# Fitting an antibody to the charged surface of ParE

A surface that mixes lysines, acidic side chains and aromatic rings poses an awkward chemical problem: a binder must cover the greasy parts while compensating the charges it pulls out of water. Here that surface belongs to the plasmid stabilization system protein ParE from Bacteroidota, and the binder is an antibody Fv. Every complex described is a model, so every binding outcome is a prediction, not a measurement.

Target sequence: MKTKTYSLELSDEAEVDFDKSYEFYSEDSIKVADTFFKQINLGFENIKQNPKSFPIAHNDVRKYVVKKFPFVIYYRIVHAVIQVIAIFHTSRNPEIWNERT

Starting antibody: VH: EVQLVQSGAEVKKPGSSVKVSCKASGGTFRNSAISWVRQAPGQGLEWMGAIMPKFDAANYAQKFQGRVTITADESTSTAYMELSSLRSEDTAVYYCARDEGPDLAFHYWGQGTLVTVSS VL: NFMLTQPHSVSESPGKTVTISCTRSSGTINTLDLQWYQQRPGSAPTTVIYEGNKRFSGVPDRFSGSIDSSSNSASLTISGLKTEDEADYYCQSYDYVDGTDVFGGGTKLTVL

The two are predicted to dock like this:
Amino acid sequence: MKTKTYSLELSDEAEVDFDKSYEFYSEDSIKVADTFFKQINLGFENIKQNPKSFPIAHNDVRKYVVKKFPFVIYYRIVHAVIQVIAIFHTSRNPEIWNERT
Amino acid sequence: EVQLVQSGAEVKKPGSSVKVSCKASGGTFRNSAISWVRQAPGQGLEWMGAIMPKFDAANYAQKFQGRVTITADESTSTAYMELSSLRSEDTAVYYCARDEGPDLAFHYWGQGTLVTVSS
Amino acid sequence: NFMLTQPHSVSESPGKTVTISCTRSSGTINTLDLQWYQQRPGSAPTTVIYEGNKRFSGVPDRFSGSIDSSSNSASLTISGLKTEDEADYYCQSYDYVDGTDVFGGGTKLTVL
Repeated sequence: MKTKTYSLELSDEAEVDFDKSYEFYSEDSIKVADTFFKQINLGFENIKQNPKSFPIAHNDVRKYVVKKFPFVIYYRIVHAVIQVIAIFHTSRNPEIWNERT
Repeated sequence: EVQLVQSGAEVKKPGSSVKVSCKASGGTFRNSAISWVRQAPGQGLEWMGAIMPKFDAANYAQKFQGRVTITADESTSTAYMELSSLRSEDTAVYYCARDEGPDLAFHYWGQGTLVTVSS
Repeated sequence: NFMLTQPHSVSESPGKTVTISCTRSSGTINTLDLQWYQQRPGSAPTTVIYEGNKRFSGVPDRFSGSIDSSSNSASLTISGLKTEDEADYYCQSYDYVDGTDVFGGGTKLTVL
């Protein structure tokens, strides 16, 4: 049973990443955009519950695959804080977010 | 109401390929994932892969990587699963399944397509 | 990259209660992404439970789902068993590492 409490915060860049992706889906379908939003938030909760269970992408940055969407949440753990640094489409080069760390 | 209708049963020789279709009606085809799940006689359900038509993006179970190709045609609201280099152990009922709504569970299933691989 | 393990078969008499387990082999069981499907002979599967404990539309309230974090397992409980409940039952979850769906091995329920 996991009892350790982590806080989660998004970097300014990750907030922009989310806003752009949500807007992209909402132009096609509000229902799809809302599903994406739910899956991102479930992703944050899954990461908070088990932050060290997802694979390392590079250095101290870990990746979480968003269910049924071609997106990955990139994050790192600093003490008891989970820092979300990017929310990228899987086709994007991960070196882009390396400059954010 | 979402409905999924699959192509008919097929008998194939080892070494050949099969392409099963799954025509969707109801809902918005572009906006949901279509998965392919197979079931060998007397066996359990085995997920093969899925496609999101909006992105033309497919993901496959490692076991089928290199042998399975999943595609979608938005103009006909039809998804396809092609399995190559068939073997006798590929004899199974092949289902397509689709989610609708935020839970992304497999709420809608096709009727299944029996593929028999025999010499 | 994990397995979901179910008992091969279970049986119970009409009117009784049965519980089918689903144990995750590695990593923590996801309490918000665990489904149960029913498959009657010759038919496609149908959703019974989604998101751990929510019943799909039309599913009787004698079907319930639960998660036990201490045993890393989920359970499908069917009370007031009816002969029509005789079917195969599969649990399923998503692998957030690989981006794949994982089914349990399935449990044949016999109502004697």

Numbering is sequential along each chain. Antibody residues are marked heavy or light, and all others belong to ParE. Each round mutates the running best, in the binding loops called CDRs.

## Round 1: heavy N31D, light T28Q

Problem: What happens with an acid in CDR-H1 and a longer polar residue in CDR-L1?

Solution: Computed binding goes up, and both mutations are kept. Heavy Asp31 still rests against Val32 and adds a hydrogen bond to Ser29, despite the like charge of nearby target Asp28. Light Gln28 loses threonine's hydrogen bond to Asn50.

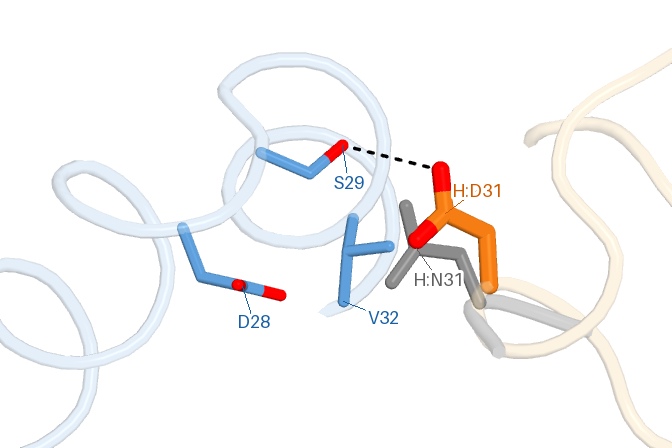
Heavy N31D beside Asp28, Ser29 and Val32, with the old side chain gray, the new one orange and target residues blue. Dashes in these pictures mark polar contacts in a single prediction; some don't hold up in repeat predictions, and the text doesn't count them.

## Round 2: heavy T28R, D99E, P102T

Problem: How does a CDR-H1 arginine combine with two CDR-H3 changes?

Solution: The trio is predicted to boost binding and carries forward. Heavy Arg28 forms a salt bridge and a hydrogen bond with target Asp28, where threonine had no lasting contact. Heavy Glu99 keeps the salt bridge to Lys68 and also leans on it. Heavy Thr102 retains proline's backbone hydrogen bond to Gln39 while settling against Asp34, Thr35 and Lys38.

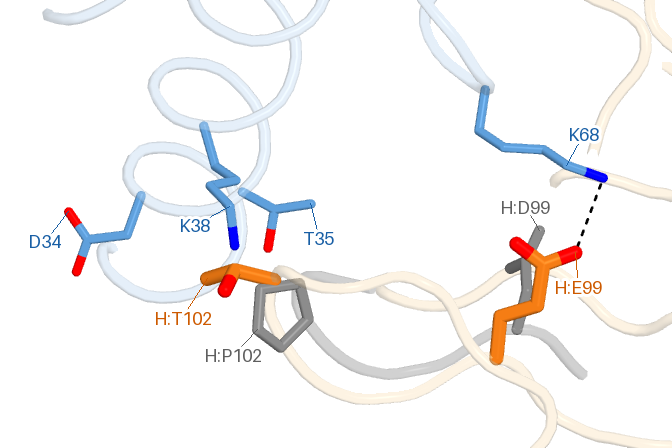
Heavy P102T and D99E with target Asp34, Thr35, Lys38 and Lys68.

## Round 3: heavy S32D, I34F, M52F

Problem: What do an acid and two rings do in CDR-H1 and CDR-H2?

Solution: This design ranks better and becomes the running best. Heavy Asp32 pairs with Lys31, which serine did not engage. Heavy Phe52 extends methionine's contact with Lys68 to Phe69, plausibly because a broad ring suits this patch. Heavy position 34 has no consistent target contact before or after.

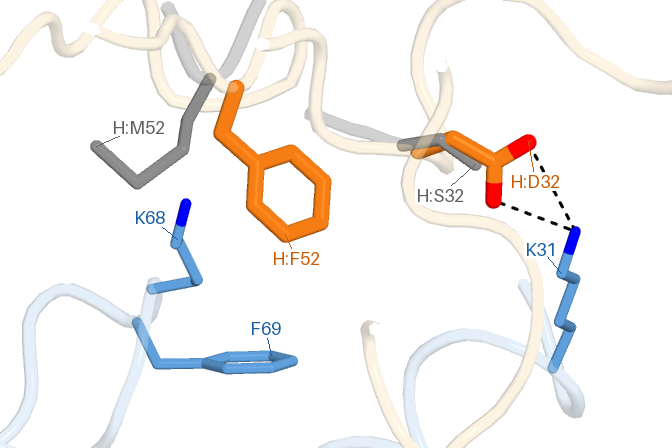
Heavy M52F and S32D with target Lys31, Lys68 and Phe69.

## Round 4: heavy F55L, T102S, light Y96I

Problem: What if rings in CDR-H2 and CDR-L3 turn aliphatic while CDR-H3 loses a methyl group?

Solution: Computed binding goes down sharply. Heavy Phe55 had covered Tyr25, Phe69 and Pro70, light Tyr96 lay against Tyr64 and Lys67, and heavy Thr102 met the helix around Thr35. The mutant cannot be placed reliably, so its contacts are unknown.

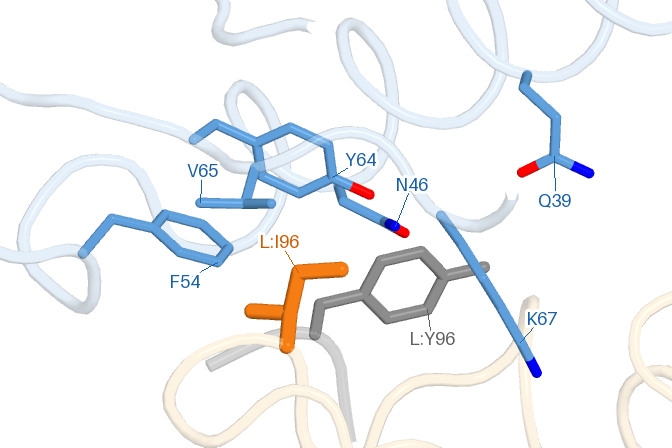
Light Y96I with target residues including Tyr64, Val65 and Lys67.

## Round 5: light Y94Q, V97I

Problem: How does CDR-L3 respond to glutamine and isoleucine?

Solution: The pair is predicted to impair binding. Light Tyr94 touched both Lys67 and Lys68, whereas glutamine engages only Lys67, albeit with a hydrogen bond. Light Ile97 meets Phe54 as valine did, so the missing ring seems the likelier cause.

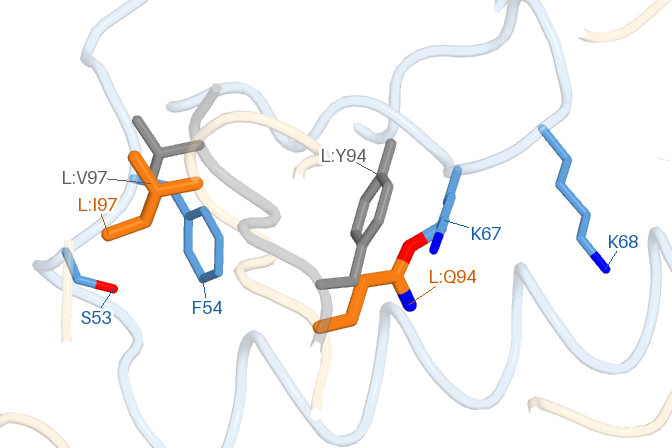
Light Y94Q and V97I with target Phe54, Lys67 and Lys68.

## Round 6: heavy E99Q, L104Q

Problem: What comes of two glutamines in CDR-H3?

Solution: The antibody is less likely to bind, by the model. Neutralizing heavy Glu99 removes its salt bridge to Lys68, and the one from light Asp101 goes too. Heavy Leu104 sat among Thr35, Gln39, Lys67 and Lys68; glutamine instead touches Leu42 and hydrogen-bonds to Lys67. Lys68 is probably left poorly compensated.

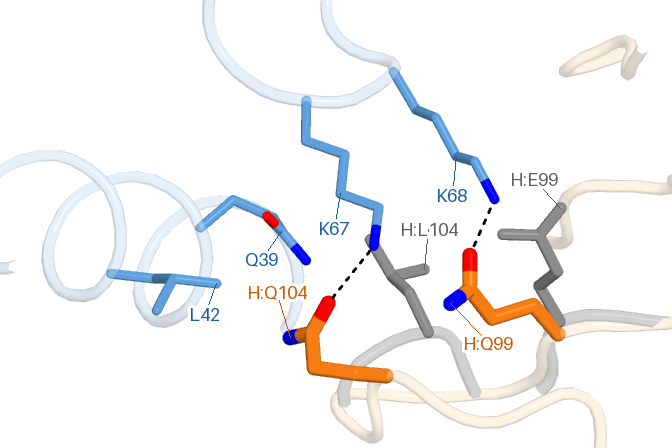
Heavy L104Q and E99Q with target Gln39, Leu42, Lys67 and Lys68, the old binder overlaid on the new pose.

## Round 7: heavy D31S, F52M, T102P

Problem: What follows from a CDR-H1 serine plus two returns to starting residues?

Solution: The result ranks far worse. Heavy Ser31 loses the hydrogen bond to Ser29 and only grazes Val32. Heavy Met52 holds Phe69 but not Lys68, and heavy Pro102 gives up Asp34 and Thr35. All three heavy loops lose contacts, so the blame cannot be assigned to one.

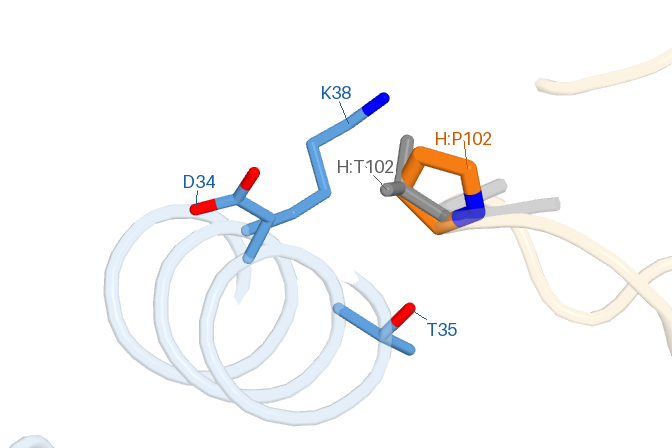
Heavy T102P with target Asp34, Thr35 and Lys38.

## Round 8: heavy K54E, L104V, light E51L

Problem: How do a CDR-H2 charge reversal, a shorter CDR-H3 residue and a CDR-L2 leucine fare?

Solution: They are predicted to diminish binding greatly. Heavy Glu54 replaces a salt bridge to target Asp28 with likely repulsion, and light Leu51 loses the salt bridge to Lys38. Of heavy Leu104's former neighbors, valine keeps only Lys67.

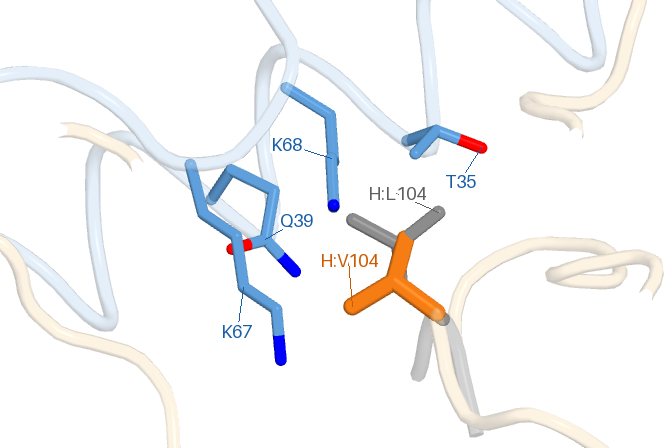
Heavy L104V with target Thr35, Gln39, Lys67 and Lys68.

## Round 9: heavy R28T, K54I, light Q28S

Problem: What if CDR-H1 and CDR-H2 each shed a positive charge while CDR-L1 takes a serine?

Solution: Computed binding is about level, and the running best stands. Both heavy positions lose salt bridges to target Asp28, though heavy Ile54 still touches Val32. In possible compensation, heavy Asp31 no longer sits near that acid, and light Ser28 hydrogen-bonds to Asn50.

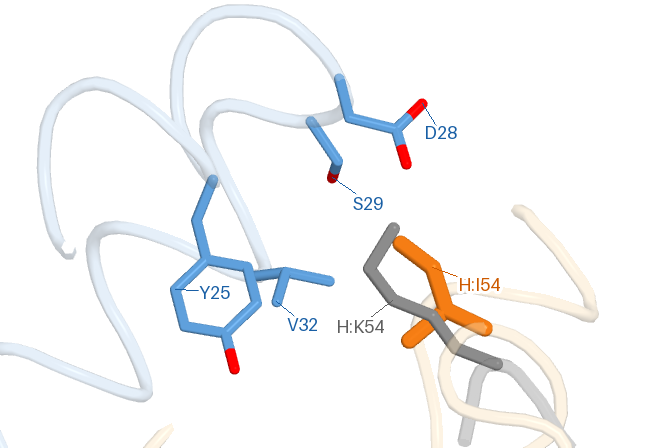
Heavy K54I with target Tyr25, Asp28, Ser29 and Val32.

## Round 10: heavy D31S, light Q28T

Problem: What do small hydroxyl side chains do in CDR-H1 and CDR-L1?

Solution: By the model, this design is far less likely to bind. Light Thr28 regains its hydrogen bond to Asn50, but heavy Ser31 loses Ser29 and scarcely reaches Val32. Heavy Arg28 also loses its salt bridge. Since round 9 tolerates a similar light mutation, suspicion falls on heavy D31S, though it is never tested alone.

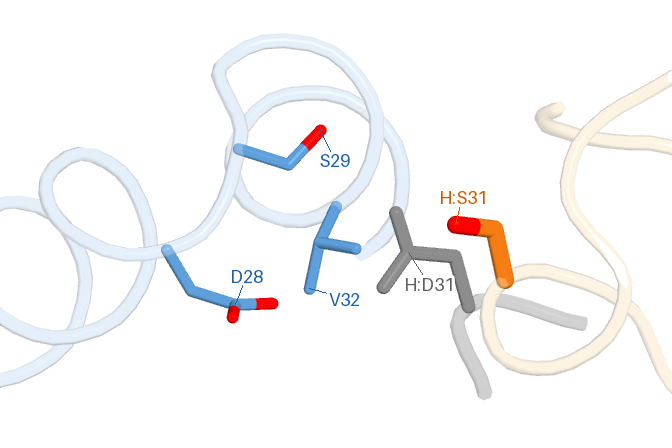
Heavy D31S with target Asp28, Ser29 and Val32.

## Round 11: heavy D103E, L104K

Problem: How does CDR-H3 take a longer acid next to a lysine?

Solution: The pair is predicted to impair binding severely, and no trustworthy pose emerges. Heavy Asp103 had only brushed the target, while heavy Leu104 lay against Lys67 and Lys68. Another positive charge there may be repelled.

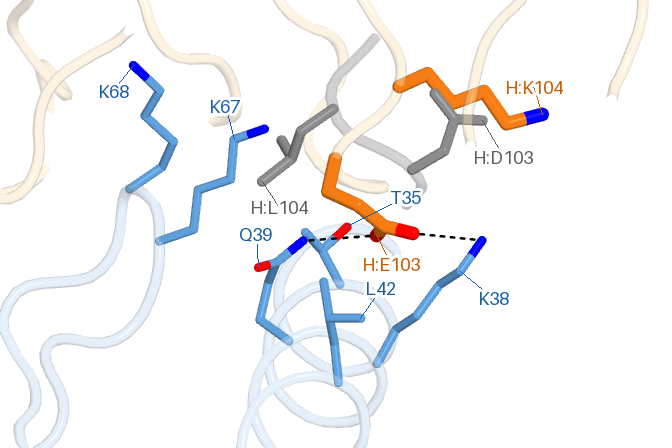
Heavy L104K and D103E with target residues including Gln39, Lys67 and Lys68.

## Round 12: heavy D31P, T102I, light Y96P

Problem: What is the effect of prolines in CDR-H1 and CDR-L3, with isoleucine in CDR-H3?

Solution: The mutant ranks much worse. Heavy Pro31 touches Val32 and Phe69, but its loop loses polar links to target Asp28, Ser29 and Lys31. Heavy Ile102 drops Asp34 and the hydrogen bond to Gln39. Light Pro96 trades Lys67 for Phe54 and a backbone hydrogen bond with Val65. The new contacts apparently cannot repay the losses.

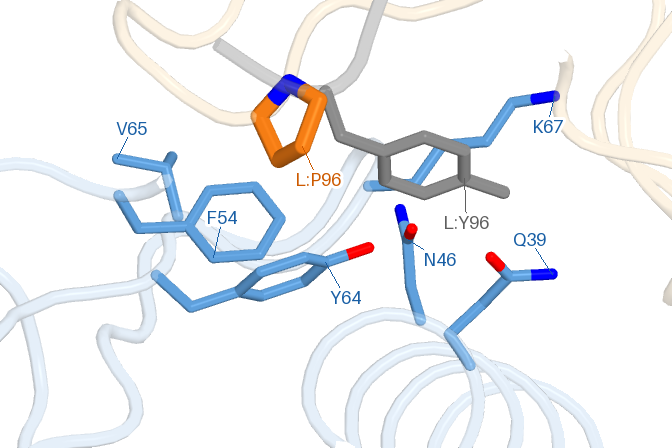
Light Y96P with target residues including Phe54, Tyr64, Val65 and Lys67.

## Round 13: heavy E100M, light Y94D

Problem: What if CDR-H3 gives up an acid and CDR-L3 acquires one?

Solution: Computed binding goes down steeply. Heavy Met100 has only a backbone hydrogen bond to Lys31, where glutamate made a salt bridge. Light Asp94 pairs with Lys67 but leaves Lys68, and light Asp33 loses its own bridge to Lys67. The new acid may simply displace an existing partner.

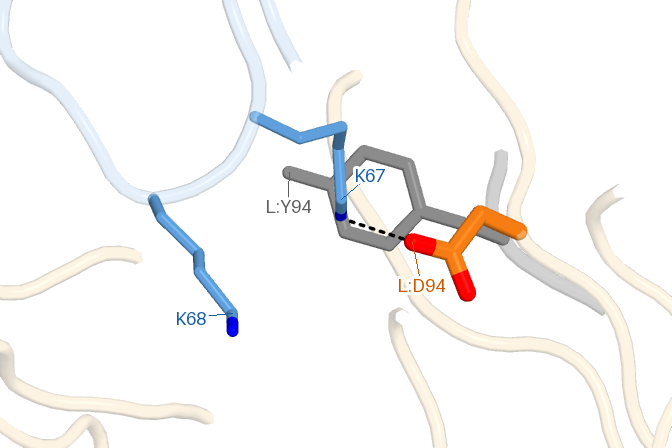
Light Y94D with target Lys67 and Lys68.

## Round 14: heavy F55S, L104W, light V97D

Problem: How does removing a ring from CDR-H2 and adding one to CDR-H3 play out, alongside a CDR-L3 acid?

Solution: The combination is predicted to diminish binding. Heavy Trp104 keeps leucine's contacts and adds Phe69. However, heavy Ser55 largely vacates the Tyr25, Phe69 and Pro70 patch, and light Asp97 lets go of Phe54. Lost hydrophobic cover is a plausible cause.

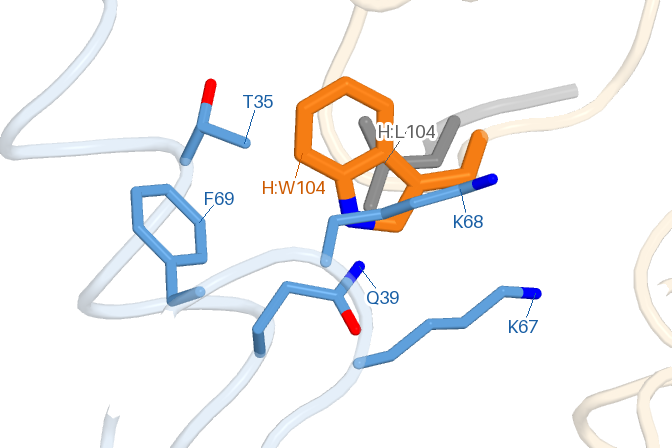
Heavy L104W with target Thr35, Gln39, Lys67, Lys68 and Phe69.

## Round 15: light E51D, G99Y

Problem: What comes of a shorter CDR-L2 acid and a CDR-L3 tyrosine?

Solution: Together they are predicted to improve binding, and both join the running best. Light Asp51 preserves the salt bridge to Lys38. Light Tyr99 reaches Val65, where glycine made no stable contact, and heavy Glu100 now also rests against Lys31. The extra packing may explain the gain.

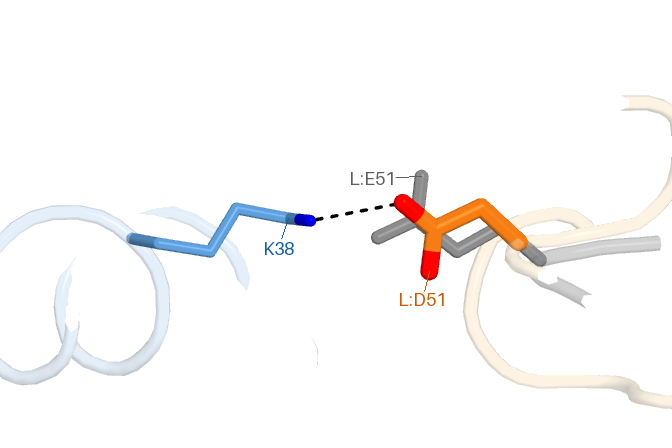
Light E51D with target Lys38.

## Round 16: heavy D103Y, light Y94H, Y96N

Problem: What happens when CDR-H3 gains a tyrosine and CDR-L3 swaps out two?

Solution: The design ranks far worse. The light tyrosines had together covered Tyr64, Lys67 and Lys68, while heavy Asp103 was marginal. Smaller polar residues may not replace that cover, but the modeled pose is too uncertain to tell.

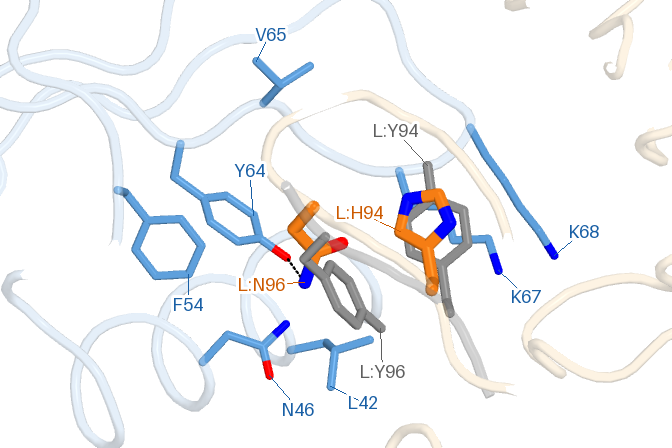
Light Y96N and Y94H with target residues including Tyr64, Lys67 and Lys68.

## Round 17: heavy T102S, light D51E

Problem: How do conservative swaps in CDR-H3 and CDR-L2 fare?

Solution: Binding becomes less likely, by the model. Either acid at light position 51 pairs with Lys38. Heavy Ser102 still lies against Thr35 but no longer against Asp34 or Lys38, and its backbone hydrogen bond moves from Gln39 to Lys38. CDR-H1 also loses polar contacts, suggesting that threonine's methyl helps seat the heavy chain.

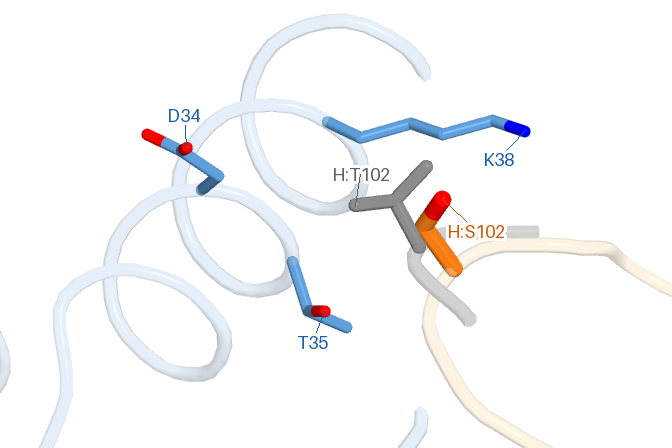
Heavy T102S with target Asp34, Thr35 and Lys38.

## Round 18: heavy G101N, light L32R

Problem: What do a CDR-H3 asparagine and a CDR-L1 arginine change?

Solution: The design ranks about the same, and neither mutation is kept. Heavy position 101 stays at the fringe. Light Arg32 retains Leu42 and forms a salt bridge to Glu45, but approaches the positive Lys38, so the effects may cancel.

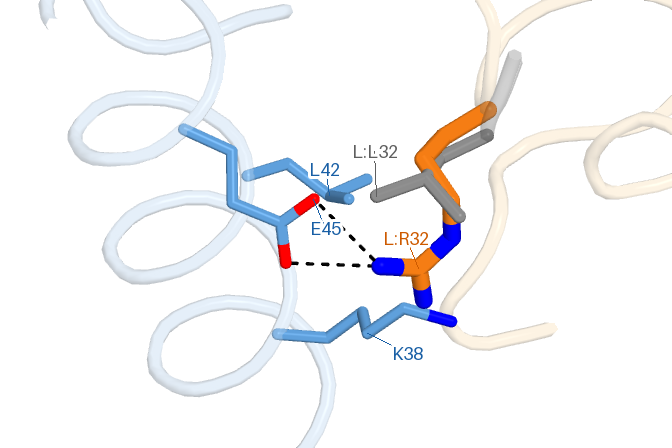
Light L32R with target Lys38, Leu42 and Glu45.

## The resulting antibody

The overall best comes from round 15 and ranks far better than the start, with a confidently modeled interface. It carries heavy T28R, N31D, S32D, I34F, M52F, D99E and P102T, plus light T28Q, E51D and G99Y.

Final sequence: VH: EVQLVQSGAEVKKPGSSVKVSCKASGGRFRDDAFSWVRQAPGQGLEWMGAIFPKFDAANYAQKFQGRVTITADESTSTAYMELSSLRSEDTAVYYCAREEGTDLAFHYWGQGTLVTVSS VL: NFMLTQPHSVSESPGKTVTISCTRSSGQINTLDLQWYQQRPGSAPTTVIYDGNKRFSGVPDRFSGSIDSSSNSASLTISGLKTEDEADYYCQSYDYVDYTDVFGGGTKLTVL

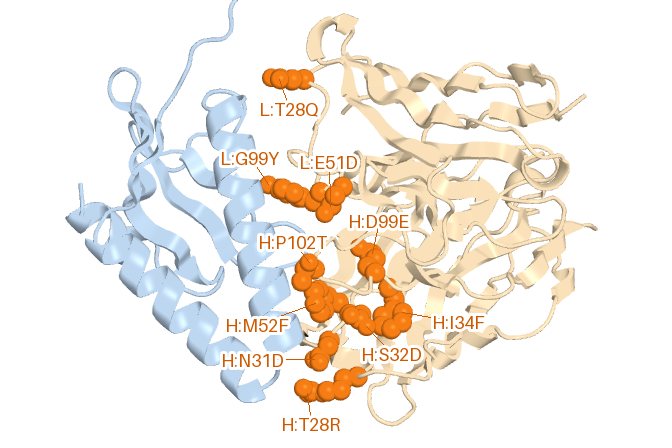
The whole final complex, with ParE pale blue, the antibody pale orange and side chains that differ from the start as orange spheres.

## What ParE wants from a binder

Because the mutations come in groups, preferences at single positions are inferences. The predictions favor giving Lys67 and Lys68 both charge partners and cover: acids at heavy 99, light 33 and light 101, leucine at heavy 104, and tyrosines at light 94 and 96. Around that center, they favor phenylalanines at heavy 52 and 55 over the Phe69 patch, and tyrosine at light 99 against Val65.

Along the helix bearing Lys31 and Lys38, they favor threonine at heavy 102 and acids at heavy 32, heavy 100 and light 51, with aspartate at heavy 31 reaching neighboring Ser29. The positive residues at heavy 28 and 54 appear more negotiable.

The models argue against stripping the rings from heavy 55 or light 94 and 96, making heavy 104 smaller or polar, and putting serine at heavy 31 or 102. An acid at heavy 54, facing target Asp28, also looks best avoided, as does buying a new salt bridge at the cost of existing packing.